Editing a nanobody against a DUF302 protein

The starting design is a nanobody (VHH) against a DUF302 domain-containing protein from Pseudomonadota. All structures and binding effects here are computed predictions, not measurements.

Target: MMRLPRRSEGLYLVLCLLLWSAGARASEPPAGDGVRMVPLHATLLQASTTKPFEDVREEIEFAITERNFRITGRNTIGAALRKRGFPDFPDVEVIHFCNLQNAREVLLLDPGFVAQMPCRITLHEQNGRVIISAILLPEDNPDERVNAFARRLNRQLREIVDFALYGF

Starting nanobody: QVQLQESGGGLVQAGGSLRLSCAGSGRIDENYILAWFRQAPGKEREFVSSITYDGAHTVYRDSVKGRFTIARDNAANAVYLQMNSLKPEDTAVYYCAARNQLTRVDYWGQGTQVTVSS

In silico complex, binder last:
Amino acid sequence: MMRLPRRSEGLYLVLCLLLWSAGARASEPPAGDGVRMVPLHATLLQASTTKPFEDVREEIEFAITERNFRITGRNTIGAALRKRGFPDFPDVEVIHFCNLQNAREVLLLDPGFVAQMPCRITLHEQNGRVIISAILLPEDNPDERVNAFARRLNRQLREIVDFALYGF
Amino acid sequence: QVQLQESGGGLVQAGGSLRLSCAGSGRIDENYILAWFRQAPGKEREFVSSITYDGAHTVYRDSVKGRFTIARDNAANAVYLQMNSLKPEDTAVYYCAARNQLTRVDYWGQGTQVTVSS
């Protein structure tokens, strides 16, 4: 009679089946038609400062462009709301940026990674401070070359935020 | 009422090292970030590196990261820039700077010449 080993082997089989239900990744192609929900684990890089909002925005944009990114768009949400009849709305901005050569290289490895591109940094005023936020790129891709790209980008995101805090 | 004076510049061959010093006078306290800037002939002054009062946070221009190290000595009221693996494109006048984070006032030194020959 396989006493404890059979129970241990059954437990291993159950654990393996539970691991197989970990869910789909955004980088995996859909199996067919329809809508699916793909859970993502995200890390929020966040900092705050008492620097004026305009100084932070300018320093973020400088640090972005110094690292060979192109600013591809801005959403000036706070300013737009103030113009539309909410004159006391605090500053809120989204800054989008990309490097097309890096994008080409990573997207040839994993086209589904486009869901994380372009990178963005958000700025908002809260309680007398400017809050700087970025969602880090996922580093759990099956292809380690994509993870190396994500780690490099995430290091650059940290450096951009650090410049806004401690550079001038 | 902060005054800054740089020293340690000179001529060095590519691949060499230099250590710049900046002596501060006046009250430099926890509200200050200290920094190095540089200006090459015909170019605008550019940020090189900065350090917080407690030394806990350092920032580097991307092109110097891994080659340059900023440090400060609060007892001596000084900031240093260790420059290793120097390249001809590092040739510039290097300026020490201090920013009071509360008042946003910047103070500048007179500069020290660094020349890197190929």

Numbering is sequential along each chain, without an antibody scheme. The binder's Ile33, Ala35, Phe37, Ala97 and Arg99 surround the target's last residue, Phe168, while CDR2 covers target Tyr166. Binder Arg61, Lys65, Arg99 and Arg104 form salt bridges with target Glu66, Glu159, Glu59 and Asp55, respectively. Each mutant edits the working design, the best so far, and is compared with it.

1. Do valine 59 to phenylalanine and alanine 98 to valine improve, impair or maintain binding? Result: They likely maintain it. In CDR2, Phe59 keeps valine's contacts with target Asp162, Phe163 and Tyr166 and adds Gly167, but binder Ser50 and His57 lose their hydrogen bonds to Tyr166, perhaps cancelling the gain. Position 98, in CDR3, still only grazes target Phe168. Neither edit is kept.

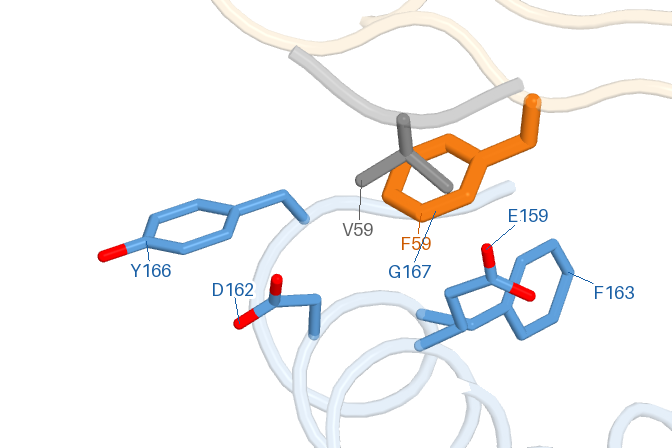
Valine 59 to phenylalanine near target Phe163 and Tyr166, with the old side chain gray, the new one orange and target residues blue. Each close-up shows one of several predicted models, with close polar atoms joined by dashes; the description keeps to bonds found in a majority of the models.

2. Valine 59 to leucine with arginine 99 to lysine would impair recognition of the target. True? Result: True, as predicted, and the mutant cannot be placed reliably. Lysine keeps the positive charge but may not reproduce arginine's reach to target Glu59 and flat contact with Phe168. Leucine could also fit less well against target Phe163.

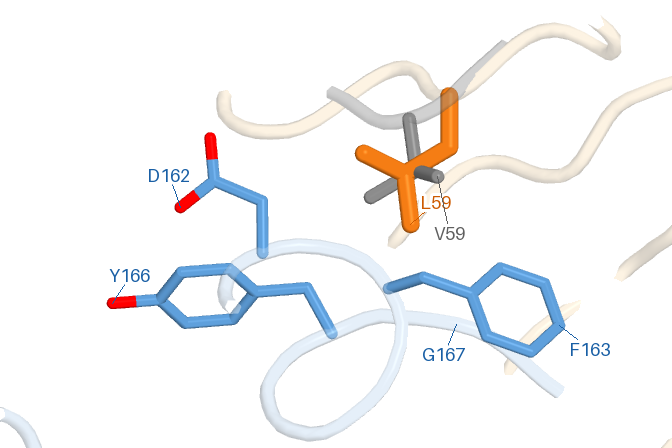
Valine 59 to leucine beside target Asp162, Phe163, Tyr166 and Gly167.

3. With threonine 52 to tyrosine and histidine 57 to asparagine, is the working design's binding retained, exceeded or missed? Result: Predicted binding falls far short, with no dependable pose. Both original CDR2 residues rest against target Tyr166, and His57 hydrogen-bonds to it. A bulky tyrosine may crowd that spot, while asparagine offers no ring.

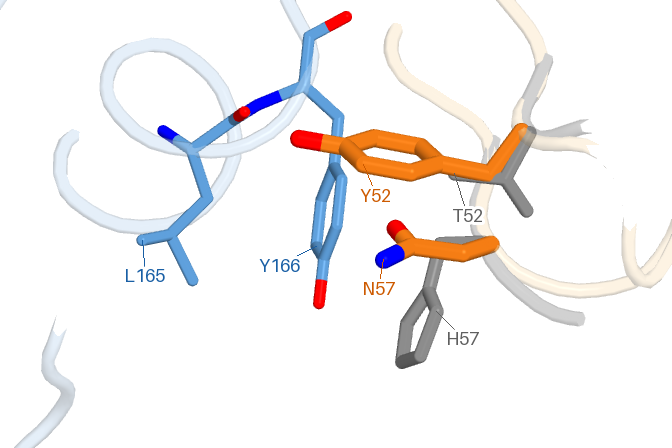
Threonine 52 to tyrosine and histidine 57 to asparagine, overlaid on the earlier pose near target Leu165 and Tyr166.

4. Does binding get worse or better with histidine 57 to tyrosine and aspartate 106 to serine? Result: Much worse, most likely, and the binding position becomes uncertain. His57's hydrogen bond to target Tyr166 may be hard to replace with a longer ring. Asp106, in CDR3, only brushes target Phe168, although its edit could contribute too.

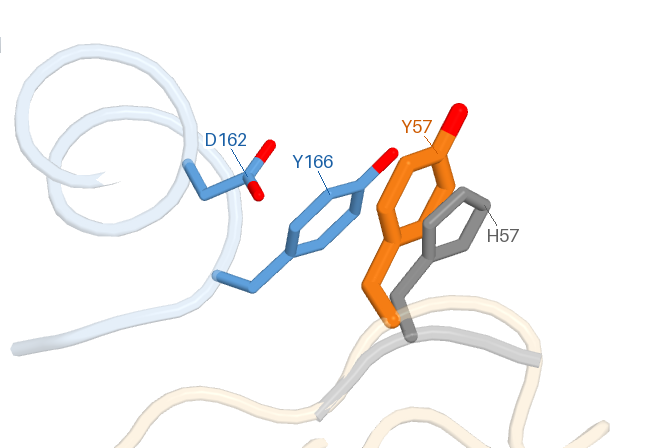
Histidine 57 to tyrosine, overlaid on the earlier pose near target Asp162 and Tyr166.

5. Hypothetically, would alanine 98 to valine and arginine 104 to tryptophan make this binder worse or better? Result: Better, by prediction. In CDR3, Arg104 bridges to target Asp55 but sits near the like-charged Lys51. Trp104 gives up both interactions, still lies against target Lys51 and Pro52, and adds contact and hydrogen bonding with Thr50, including its backbone. Val98 remains marginal, so tryptophan is the likelier cause, though it is not tested alone. Both edits enter the working design.

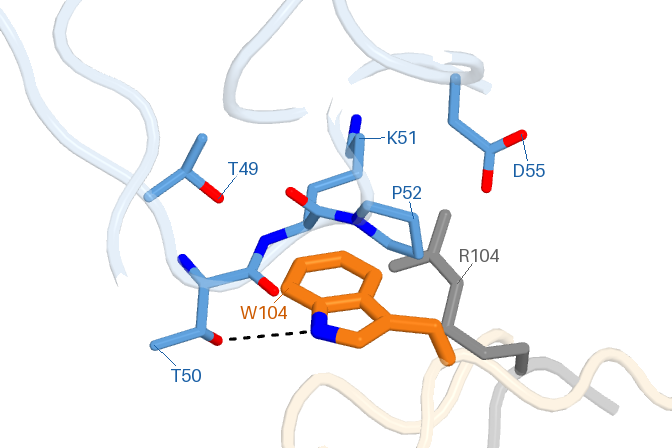
Arginine 104 to tryptophan beside target Thr50, Lys51, Pro52 and Asp55.

6. Can you tell whether serine 50 to methionine and histidine 57 to tryptophan improve or worsen binding? Result: They are predicted to worsen it greatly, leaving no trustworthy pose. Ser50, in CDR2, hydrogen-bonds to the backbone of target Tyr166, which methionine's side chain cannot readily do. Both replacements are larger and may overfill the space around Tyr166.

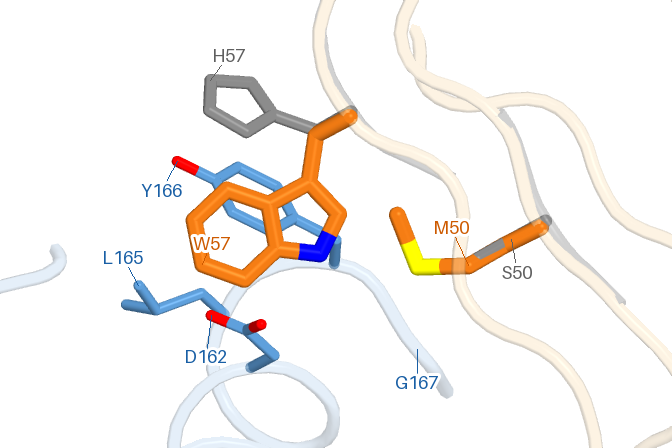
Serine 50 to methionine and histidine 57 to tryptophan, overlaid on the earlier pose near target Tyr166 and Gly167.

7. Do isoleucine 28 to leucine and valine 59 to phenylalanine improve, impair or maintain binding? Result: They likely improve it greatly. Phe59 extends valine's coverage of target Phe163 and Tyr166 to Asp162 and Gly167, and binder Phe47 shifts from Gly167 to target Phe62. Binder Ser50 and Thr52 lose their hold on Tyr166. Position 28, in CDR1, has no steady target contact either way. The aromatic ring plausibly helps, but contacts do not explain why mutant 1, which also has it, gains nothing. Both edits are kept.

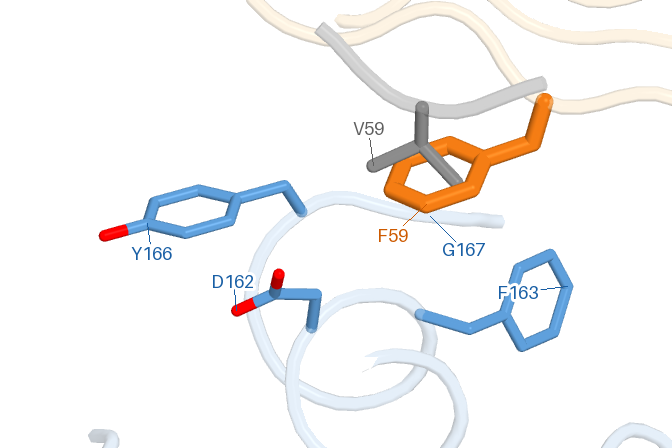
Valine 59 to phenylalanine beside target Asp162, Phe163, Tyr166 and Gly167.

8. Phenylalanine 59 to isoleucine with aspartate 106 to tryptophan would impair recognition. True? Result: True, and severely so in the prediction. Both positions keep their target neighbours, but binder Phe47 leaves target Phe62 and binder Ala97 leaves Phe168, even as Ser50 and Thr52 regain Tyr166. Isoleucine may fill the ring's space poorly, or tryptophan may crowd Phe168.

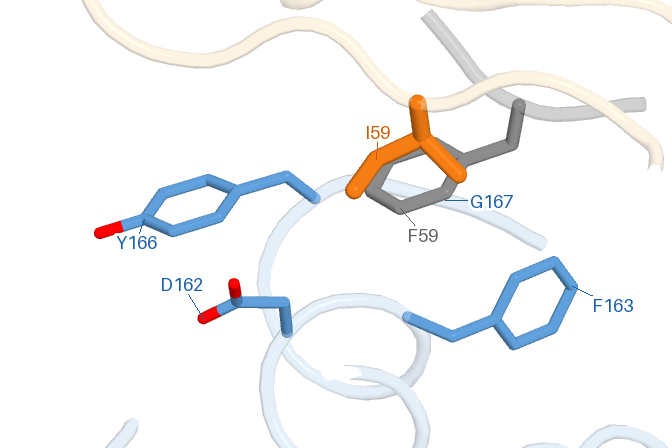
Phenylalanine 59 to isoleucine beside target Asp162, Phe163, Tyr166 and Gly167.

9. With glutamine 101 to tyrosine and aspartate 106 to asparagine, is the working design's binding retained, exceeded or missed? Result: It is predicted to be about retained. In CDR3, Gln101 skims target Thr50, and tyrosine adds only glancing contact with Leu165 and Tyr166. Asn106 rests against target Phe168 as aspartate does, suggesting that the charge is dispensable. The working design stays unchanged.

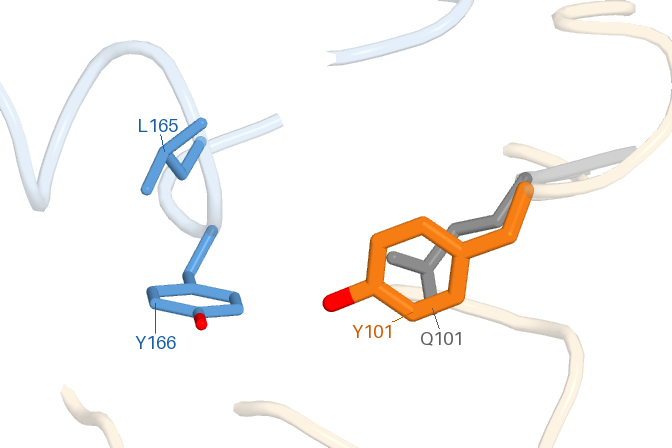
Glutamine 101 to tyrosine near target Leu165 and Tyr166.

10. Does binding get worse or better with valine 98 to tyrosine and aspartate 106 to alanine? Result: Better, most likely. Position 98 still only grazes target Phe168, and Ala106 keeps aspartate's contact with it. The gains lie nearby: binder Ile33 reaches target Gly167, while binder Ser50 and Arg99 hydrogen-bond to the backbones of Gly167 and Phe168, respectively. The pair may let the target's tail settle more snugly. Both edits are carried forward.

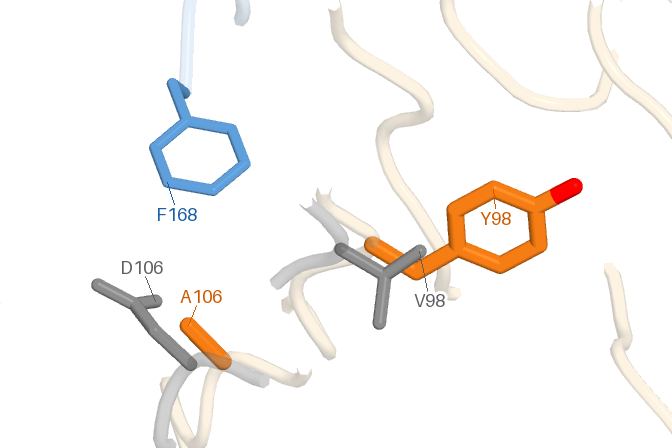
Valine 98 to tyrosine and aspartate 106 to alanine near target Phe168.

11. Hypothetically, would phenylalanine 59 to isoleucine and tyrosine 98 to phenylalanine make this binder worse or better? Result: Far worse, by prediction. The edited positions touch the same target residues, but binder Ile33 loses target Gly167 and binder Trp108 loses Phe168, while other contacts rearrange. Since mutant 8 also has Ile59, losing that ring seems the likelier cause.

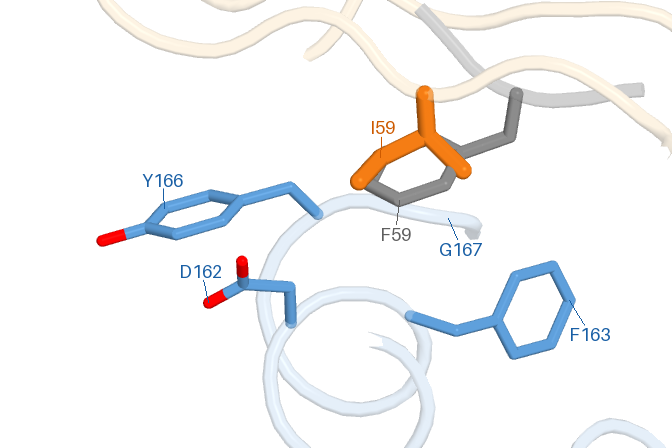
Phenylalanine 59 to isoleucine beside target Asp162, Phe163, Tyr166 and Gly167.

12. Can you tell whether threonine 52 to isoleucine and phenylalanine 59 to leucine improve or worsen binding? Result: They are expected to worsen it sharply. Ile52 still meets target Tyr166, but Leu59 misses Gly167, and binder Ile33 and Ser50 lose that glycine too. Hydrogen bonds gained from binder Ser50 to Tyr166 and His57 to Asp162 apparently do not compensate. Greasiness alone may not suffice at 59.

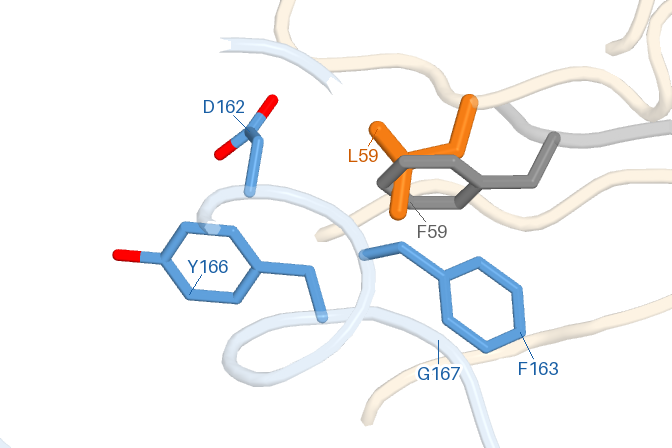
Phenylalanine 59 to leucine beside target Asp162, Phe163, Tyr166 and Gly167.

13. Do arginine 99 to tyrosine and tryptophan 104 to serine improve, impair or maintain binding? Result: They likely impair it greatly, and no reliable pose emerges. In the working design, Arg99 bridges to target Asp55 and Glu59 and holds Phe168. Tyrosine cannot form those salt bridges, and serine is too small to cover target Thr50 through Pro52 as tryptophan does.

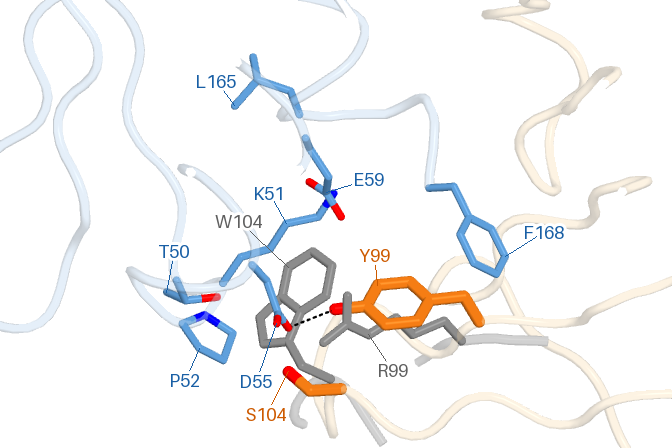
Arginine 99 to tyrosine and tryptophan 104 to serine near target Lys51, Asp55, Glu59 and Phe168.

14. Serine 50 to asparagine with arginine 99 to tyrosine would impair recognition. True? Result: True, with a large predicted loss and an uncertain pose. Keeping Trp104 does not rescue this mutant, which again lacks the charge facing target Asp55 and Glu59. Asparagine may also be too long to copy serine's hydrogen bond to the backbone of target Gly167.

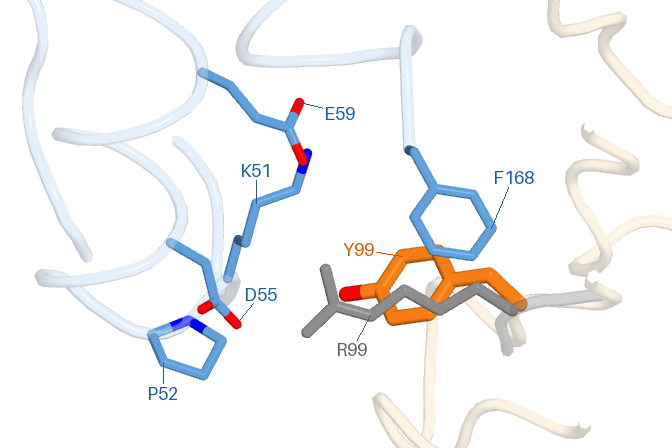
Arginine 99 to tyrosine, overlaid on the earlier pose near target Asp55, Glu59 and Phe168.

15. With phenylalanine 59 to isoleucine and arginine 99 to serine, is the working design's binding retained, exceeded or missed? Result: Predicted binding falls far short, with no convincing placement. Serine has neither the charge for the target's acidic pair nor the length to lie along Phe168. Ile59 already accompanies large losses, so the blame cannot be divided.

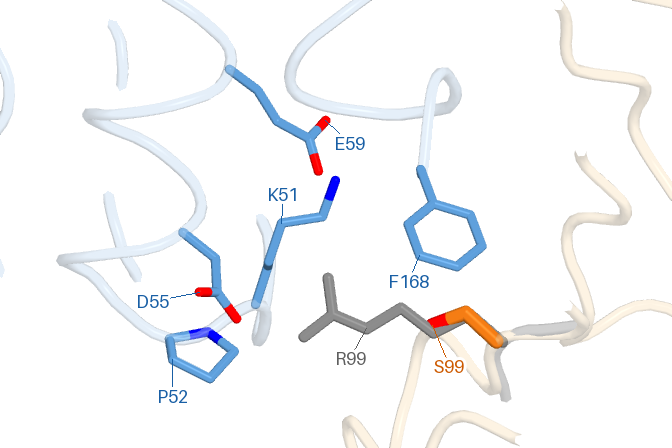
Arginine 99 to serine, overlaid on the earlier pose near target Asp55, Glu59 and Phe168.

16. Does binding get worse or better with alanine 35 to glycine and phenylalanine 59 to asparagine? Result: Much worse, most likely, and the pose is unresolved. Glycine removes a CDR1 methyl group that touches target Phe168, and asparagine puts a small polar group where a ring meets target Phe163 and Tyr166. Both plausibly weaken nonpolar contact.

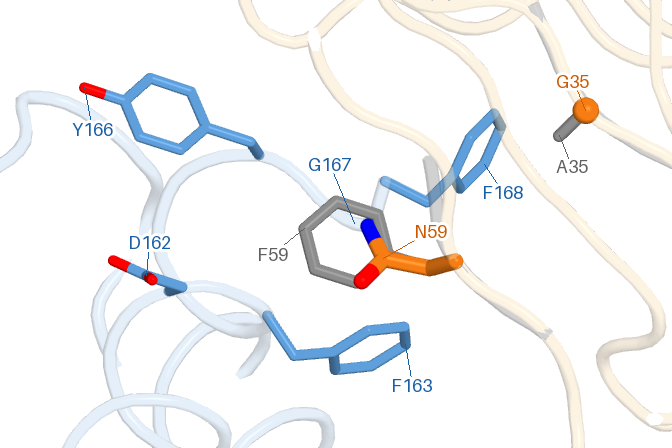
Alanine 35 to glycine and phenylalanine 59 to asparagine, overlaid on the earlier pose near target Phe163, Tyr166 and Phe168.

17. Hypothetically, would isoleucine 33 to lysine and threonine 52 to asparagine make this binder worse or better? Result: Far worse, by prediction, with no credible pose. Ile33, in CDR1, lies along target Tyr166, Gly167 and Phe168, where a charge would probably be costly to bury. Asparagine also lacks the methyl group that Thr52 can offer Tyr166.

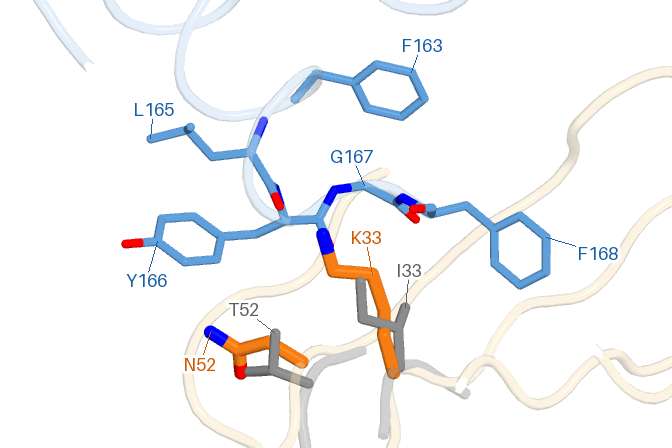
Isoleucine 33 to lysine and threonine 52 to asparagine, overlaid on the earlier pose near target Tyr166, Gly167 and Phe168.

The best design overall is mutant 10, with a confidently modelled interface and far better predicted binding than the start. It carries Leu28, Phe59, Tyr98, Trp104 and Ala106.

Final nanobody: QVQLQESGGGLVQAGGSLRLSCAGSGRLDENYILAWFRQAPGKEREFVSSITYDGAHTFYRDSVKGRFTIARDNAANAVYLQMNSLKPEDTAVYYCAYRNQLTWVAYWGQGTQVTVSS

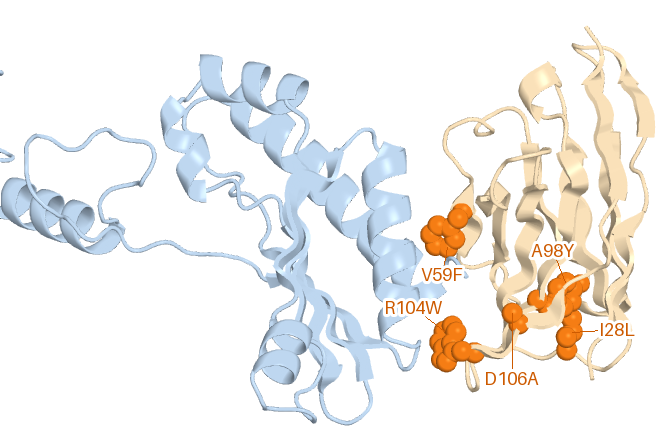
The final complex, with the target pale blue, the binder pale orange and side chains that differ from the start as orange spheres.

What does this target want from a binder? Because edits come in pairs, preferences at single positions are inferences. The predictions favor a nonpolar cradle for target Phe168, built from binder Ile33, Ala35, Phe37, Ala97, Ala106 and Trp108. They favor phenylalanine at binder 59 against target Phe163 and Tyr166, with Phe47 reaching target Phe62, and they favor keeping Ser50, Thr52 and His57 around target Tyr166 and Gly167. In CDR3, they favor arginine at 99 for target Asp55, Glu59 and Phe168, and tryptophan at 104 along target Thr50 through Pro52.

They weigh against replacing Arg99, even with lysine, exchanging Phe59 for an aliphatic or polar residue, adding bulk at binder 50, 52 or 57, and placing a charge at binder 33.